How does a small protein grip a helix whose exposed leucines sit among lysines and glutamates? Greasy side chains favor burial, while charged ones need water or a polar partner. That is the problem posed by this site on a stress responsive protein from Bacteroidota, where a neighboring strand also offers backbone hydrogen bonds.

The target sequence, possibly one domain of the protein, is: MVQHIVMWKLNDSLEGKNKETLGKELKSQLLLLKEKIKEIVTLEVGLNSAYPERNHDIVLVITFKNFADLDVYAKHPEHVKVVEFVRSITHSRSAVDYEY

The starting binder is a nanobody: QVQLQESGGGLVQAGGSLRLSCAASGRTYSIEAIGWFRKAPGKEREFVAAIGWGPDMPYYADSVKGRFAFSRDNAKNTVYLQMNSLKPEDTAVYYCVALGSGPRIGSVSRAHSYWGQGTQVTVSS

Folding the sequences together gives this model.
Amino acid sequence: MVQHIVMWKLNDSLEGKNKETLGKELKSQLLLLKEKIKEIVTLEVGLNSAYPERNHDIVLVITFKNFADLDVYAKHPEHVKVVEFVRSITHSRSAVDYEY
Amino acid sequence: QVQLQESGGGLVQAGGSLRLSCAASGRTYSIEAIGWFRKAPGKEREFVAAIGWGPDMPYYADSVKGRFAFSRDNAKNTVYLQMNSLKPEDTAVYYCVALGSGPRIGSVSRAHSYWGQGTQVTVSS
């Protein structure tokens, strides 16, 4: 199994939407990927609840069967659309991928 | 946990219209997004439309943009898909799908999907 973990820091606002609204929008789009991309085994989204000045704002945790399926996900057109949204509303990204 | 009931399918001539409904019941507080997928014979299931959080704006597949309109009645826990300018290619079983989180342990939402039984839409030429 492969664990794919990504964390972001959200921008403070975009077009009148505050950080909380942007986080909920991203969460909905991320959750929807589970049904659009077959290679996803499990998908979890967490919103940061503590230390907002220090911590990232949102985390994505996905499991795949292997790194080949992670690559299919990374190149998937539906994932690419979500990446475009993410880039418009975030200023920091951290990620780790590991086998377990 | 969440039950979905579709209605409004049927037979219609090309260029016609249908309105699909999906009523949600049960643990509806766990729904994070709701929408429609369709399955045609010999084809893979495809996304049609959904709505989630944020400004109340639905997402559409490119093949239905401008022809289908998604709406939601929160008081009734019901979503609608108005399907206009129907084509024979729109013939499919339409499924209502709710995407929710499982039981909350801390602040984590795990993707969980609930599927209706489907409603047949047939568009004759």

Every structure and every effect on binding here is computed, not measured. Numbering runs sequentially along each chain and follows no antibody scheme.

At the start, the binder's Ala33, Ala50 and Leu99, one from each binding loop (CDR1, CDR2 and CDR3), gather around the target's Leu32. Binder Glu32 and Arg45 form salt bridges with target Lys27 and Glu35, and the CDR3 backbone pairs with the strand.

What happens with phenylalanine in place of Ser109, a CDR3 residue that hydrogen bonds to target Lys27 and, backbone to backbone, to Val45? Predicted affinity holds about level, so the starting design stays. The ring lies against target Lys27, Leu31 and Leu47, and the backbone bond survives. The added packing may simply offset the lost bond to lysine.

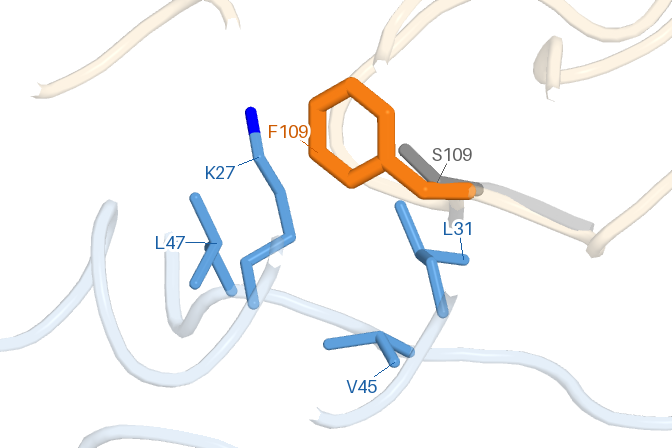
Phenylalanine in place of Ser109, with the old side chain gray, the new one orange, and target Lys27, Leu31, Val45 and Leu47 blue. Only one of the repeated predictions is pictured each time, with dashes for its possible hydrogen bonds; the text goes by what most predictions agree on, which may be fewer bonds.

What about glycine in place of that serine, together with aspartate in place of Glu32, which pairs with target Lys27 and touches Leu31? The modelled interface improves, making this the best design so far. Asp32 keeps both contacts and adds a backbone hydrogen bond to target Ser28. Gly109 still holds target Val45, while binder Ser101 picks up a bond to Lys27. Smaller side chains may let the loops settle closer, though neither edit can be credited alone.

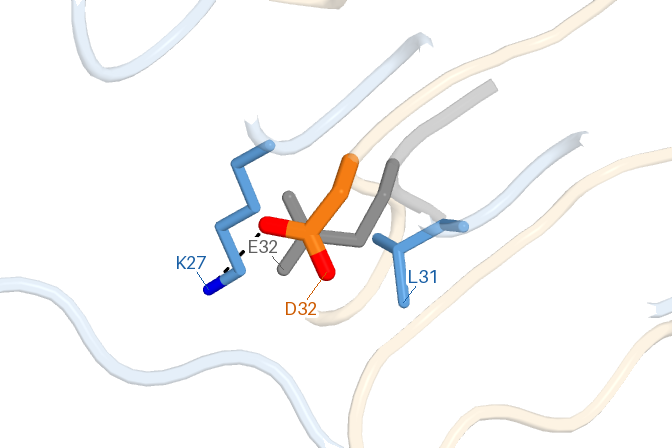
Aspartate in place of Glu32, beside target Lys27 and Leu31.

How does the binder fare with aspartate in place of both Gly52, which grazes target Ser28 from CDR2, and Gly109, bonded to target Val45? It comes out far behind in the prediction, with no reliable placement on the target. Either edit could be forcing bulk and charge into a tight space.

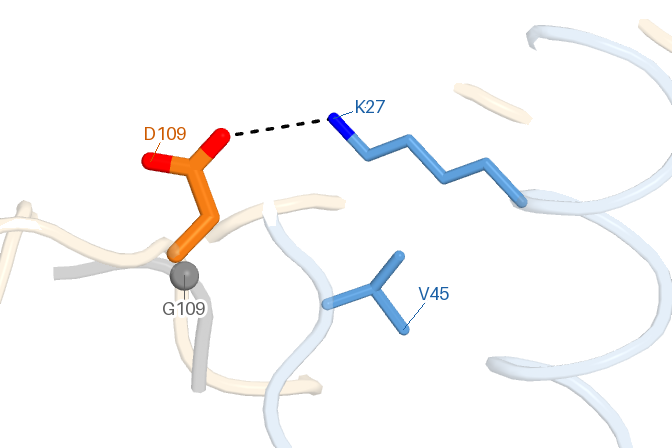
Aspartate in place of Gly109, with target Lys27 and Val45.

And glutamate in place of Ala33, now just brushing target Ser28, plus tyrosine in place of Arg110, which rests on target Thr42 and forms a salt bridge with Glu44? Predicted affinity falls steeply, and the binding arrangement becomes uncertain. A charge near the target's leucines could be responsible, as could the removal of the arginine's ion pair.

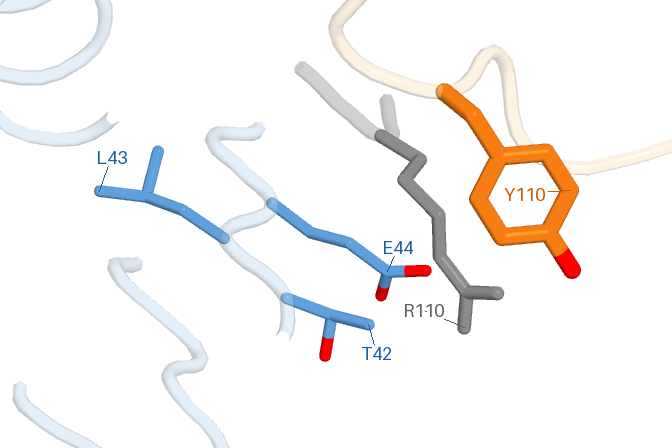
Tyrosine in place of Arg110, laid onto the earlier design's pose beside target Thr42, Leu43 and Glu44.

What does isoleucine in place of Arg110 do alone, at that same contact with target Thr42 and Glu44? It is expected to reduce affinity. No dependable pose emerges, but a short, branched hydrocarbon is plausibly a poorer neighbor for glutamate than a long, positive side chain.

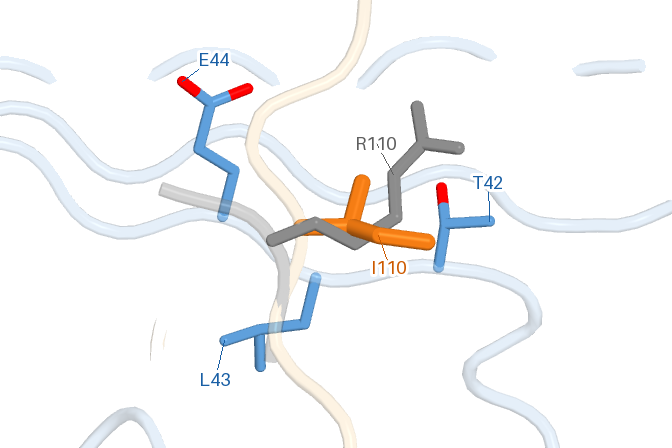
Isoleucine in place of Arg110, near target Thr42, Leu43 and Glu44.

Suppose serine returns in place of Gly109, the partner of target Val45, with glutamate in place of Ala111, which touches target Lys34 and pairs with the backbone of Leu43: what then? The predicted loss is large, and leaves no trustworthy contacts to inspect. Since the starting design accommodates serine, suspicion leans toward the glutamate, which may crowd the strand pairing or repel target Glu35.

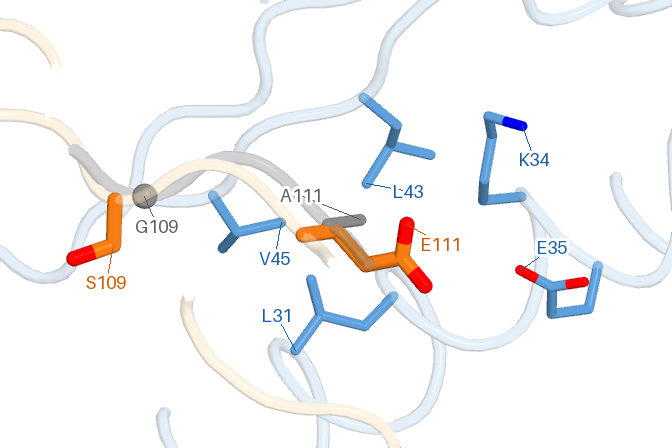
Glutamate in place of Ala111 and serine in place of Gly109, with target Leu31, Lys34, Glu35, Leu43 and Val45.

What if aspartate in place of Gly109, at the backbone bond to target Val45, is the only edit? The modelled interface deteriorates sharply, and the binder finds no convincing position. This edit is therefore enough to cause a loss like that of the double aspartate. Size alone is an unlikely reason, given that phenylalanine fits in the starting design; a negative charge partly cut off from water is more plausible.

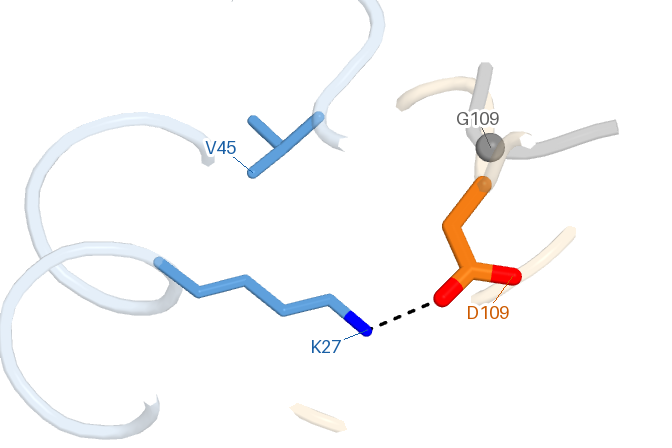
Aspartate in place of Gly109 as a single edit, beside target Lys27 and Val45.

Over in CDR2, what comes of isoleucine in place of Pro55, currently resting against target Thr21? Predicted affinity rises, and the edit is carried forward. Ile55 meets target Lys24 and Glu25, although binder Asp32 gives up its bond to Ser28. Charged side chains have hydrocarbon stems, and isoleucine probably makes use of them; removing proline may also relax the loop.

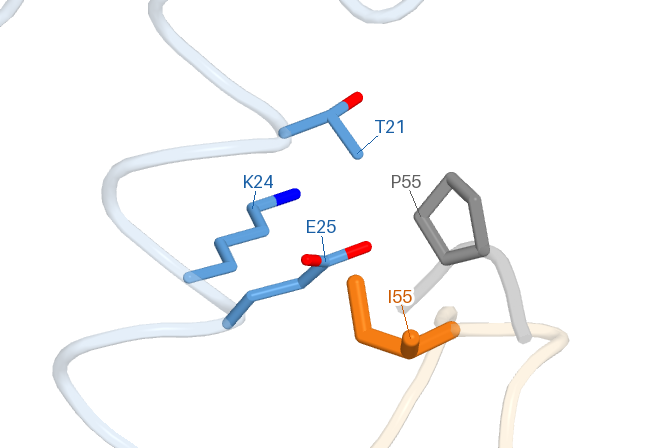
Isoleucine in place of Pro55, among target Thr21, Lys24 and Glu25.

How about leucine in place of Gly52, which scarcely reaches target Ser28? This is expected to reduce affinity greatly, and the complex has no well-defined geometry. Slight contact need not mean spare room: glycine may be what lets this loop bend or approach the helix.

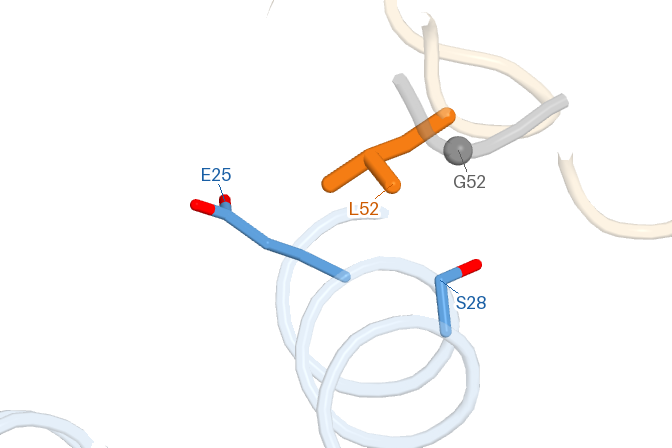
Leucine in place of Gly52, with target Glu25 and Ser28.

What changes with isoleucine in place of Leu99, the CDR3 residue lying against target Leu32 and Glu35? The variant comes out ahead in the prediction and becomes the best design so far. Ile99 keeps both neighbors and adds target Leu31, while binder Ala33 gains contact with Leu32 and binder Phe47 loses it. The two side chains are isomers, so the benefit presumably comes from shape.

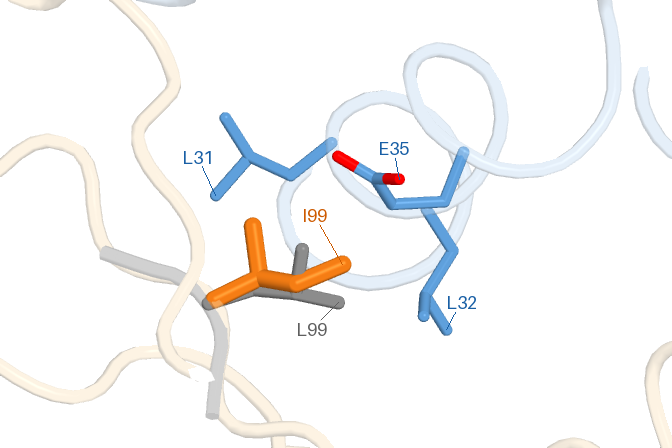
Isoleucine in place of Leu99, facing target Leu31, Leu32 and Glu35.

Where does phenylalanine in place of Ala50, another neighbor of target Leu32, lead? To a large predicted loss. The ring still touches Leu32, now joined by the binder's framework residues Phe37 and Phe47, but binder Ala33 loses that leucine and Phe37 loses target Lys36. The bulk seems to disturb a cluster that already fits.

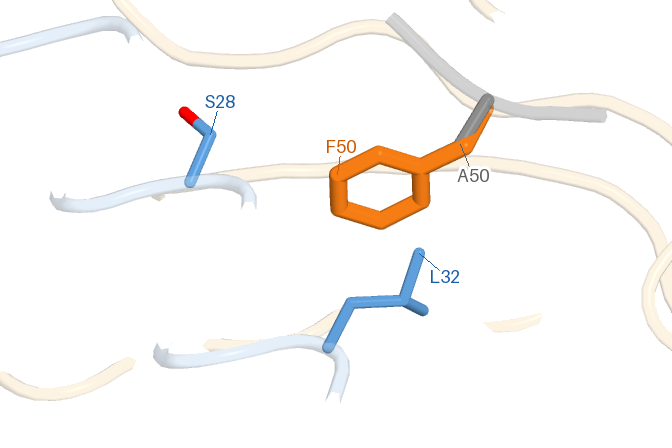
Phenylalanine in place of Ala50, near target Ser28 and Leu32.

Back at the strand, what is the effect of serine in place of Gly109, bonded to target Val45, with lysine in place of Arg110, which lies on target Thr42 and Glu44? Predicted affinity falls. Ser109 bonds to target Lys27 and touches Leu31, while binder Ser101 loses those very contacts, and Lys110 keeps only Glu44. The two serines may compete for one spot, though the lysine could contribute too.

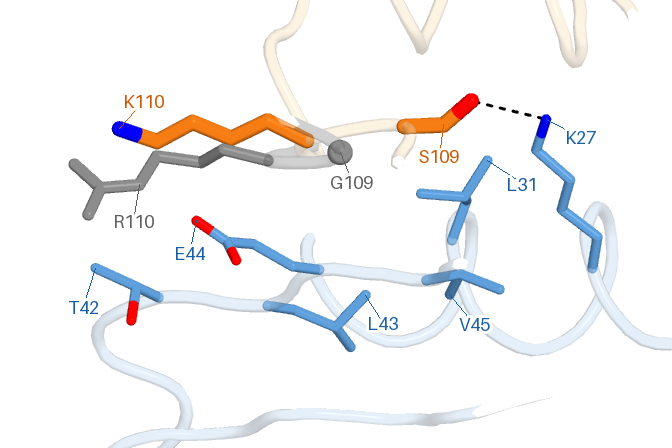
Serine in place of Gly109 and lysine in place of Arg110, with target Lys27, Leu31 and Thr42 through Val45.

How does valine in place of Ala33, CDR1's contact with target Leu32, turn out? It brings a predicted gain and is kept. Val33 spans target Ser28, Leu31 and Leu32, and binder Phe47 regains Leu32. Two extra methyl groups apparently fill a gap over the helix without pushing their neighbors away.

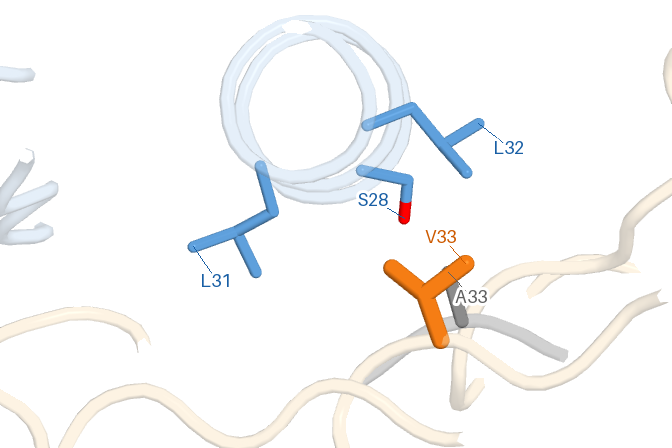
Valine in place of Ala33, against target Ser28, Leu31 and Leu32.

What of lysine in place of Arg110 by itself, where arginine touches target Thr42 and Glu44? The prediction is essentially unchanged, and arginine stays. Lys110 contacts only Thr42, so direct contact with Glu44 looks dispensable when a long, positive side chain remains. This also points toward Ser109 as the source of the earlier paired loss, although the background differs slightly.

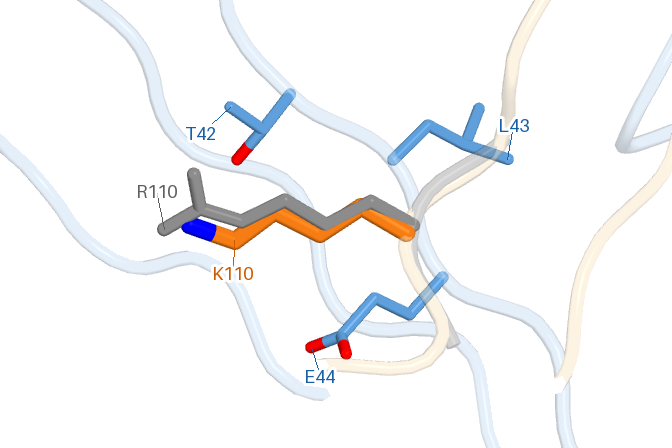
Lysine in place of Arg110, alongside target Thr42, Leu43 and Glu44.

What follows from tryptophan in place of Met57 in CDR2 and arginine in place of His112 in CDR3, where neither old residue has a lasting target contact? The pair is expected to enhance affinity, and both edits join the best design so far. Trp57 spreads across target Lys17, Thr21, Leu22, Glu25 and Phe85, while Arg112 finds no steady partner. The broad ring covering a largely new patch is the likelier explanation, but the edits are not tested separately.

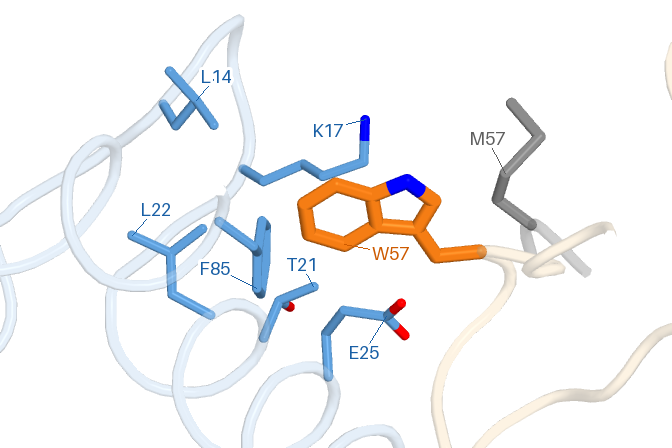
Tryptophan in place of Met57, with target Leu14, Lys17, Thr21, Leu22, Glu25 and Phe85.

What results from asparagine in place of Asp32, which pairs with target Lys27 and touches Leu31, along with isoleucine in place of Val108, which only skims target Glu44? The modelled interface deteriorates. Asn32 retains Leu31 but loses the salt bridge, binder Val33 and Trp57 shed some packing, and Ile108 remains on the fringe. Removing the negative charge opposite the lysine is the most plausible cause.

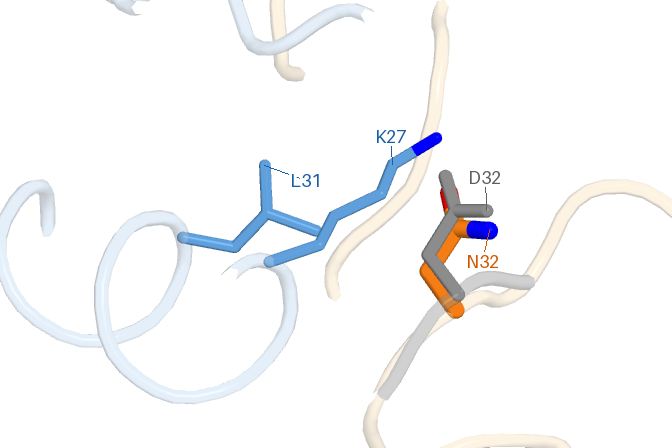
Asparagine in place of Asp32, next to target Lys27 and Leu31.

And how does CDR2 respond to isoleucine in place of Ala50, against target Leu32, with proline in place of Gly52, at the edge of target Ser28? This variant comes out behind in the prediction. Ile50 reaches target Ser28 and Leu32, and Pro52 meets Glu25 and Ser28, but binder Val33 and Ile99 both lose Leu32. As with phenylalanine at position 50, new bulk appears to displace more useful packing.

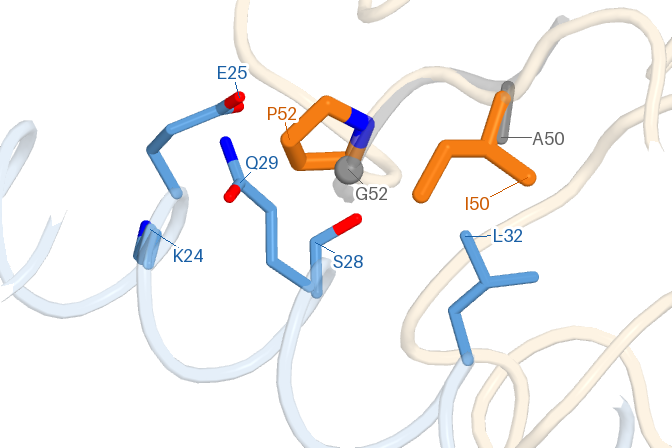
Isoleucine in place of Ala50 and proline in place of Gly52, with target Lys24, Glu25, Ser28, Gln29 and Leu32.

The best design overall carries Asp32, Val33, Ile55, Trp57, Ile99, Gly109 and Arg112. It comes out far ahead of the start in the prediction, with a confidently modelled interface.

Its sequence is: QVQLQESGGGLVQAGGSLRLSCAASGRTYSIDVIGWFRKAPGKEREFVAAIGWGIDWPYYADSVKGRFAFSRDNAKNTVYLQMNSLKPEDTAVYYCVAIGSGPRIGSVGRARSYWGQGTQVTVSS

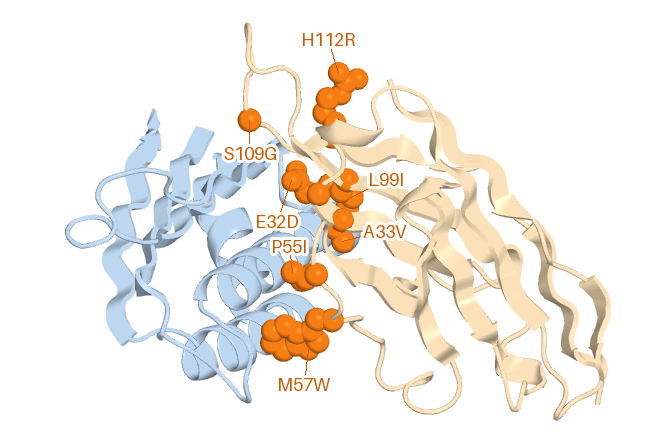
The whole final complex, with the target pale blue, the binder pale orange and the side chains that differ from the start as orange spheres.

The predictions favor a closely fitted nonpolar cover for target Leu31 and Leu32, built from the binder's branched Val33 and Ile99 and small Ala50, flanked by Phe47 and Tyr59. Further along the helix, they favor hydrophobic bulk at binder position 55 and, probably, a large aromatic ring at 57.

Around that core, the favored design matches the target's charges, with binder Asp32 opposite Lys27, and binder Arg45 and Ser113 engaging Glu35, although those last two are never varied. At the strand, binder Ala111 pairs with the backbone of target Leu43, position 109 does best uncharged, apparently as glycine, and position 110 suits arginine or lysine.

What the predictions disfavor is bulk at binder positions 50 and 52, aspartate at 109 and isoleucine at 110. Paired edits also caution against glutamate at 33 or 111, and against neutralizing position 32.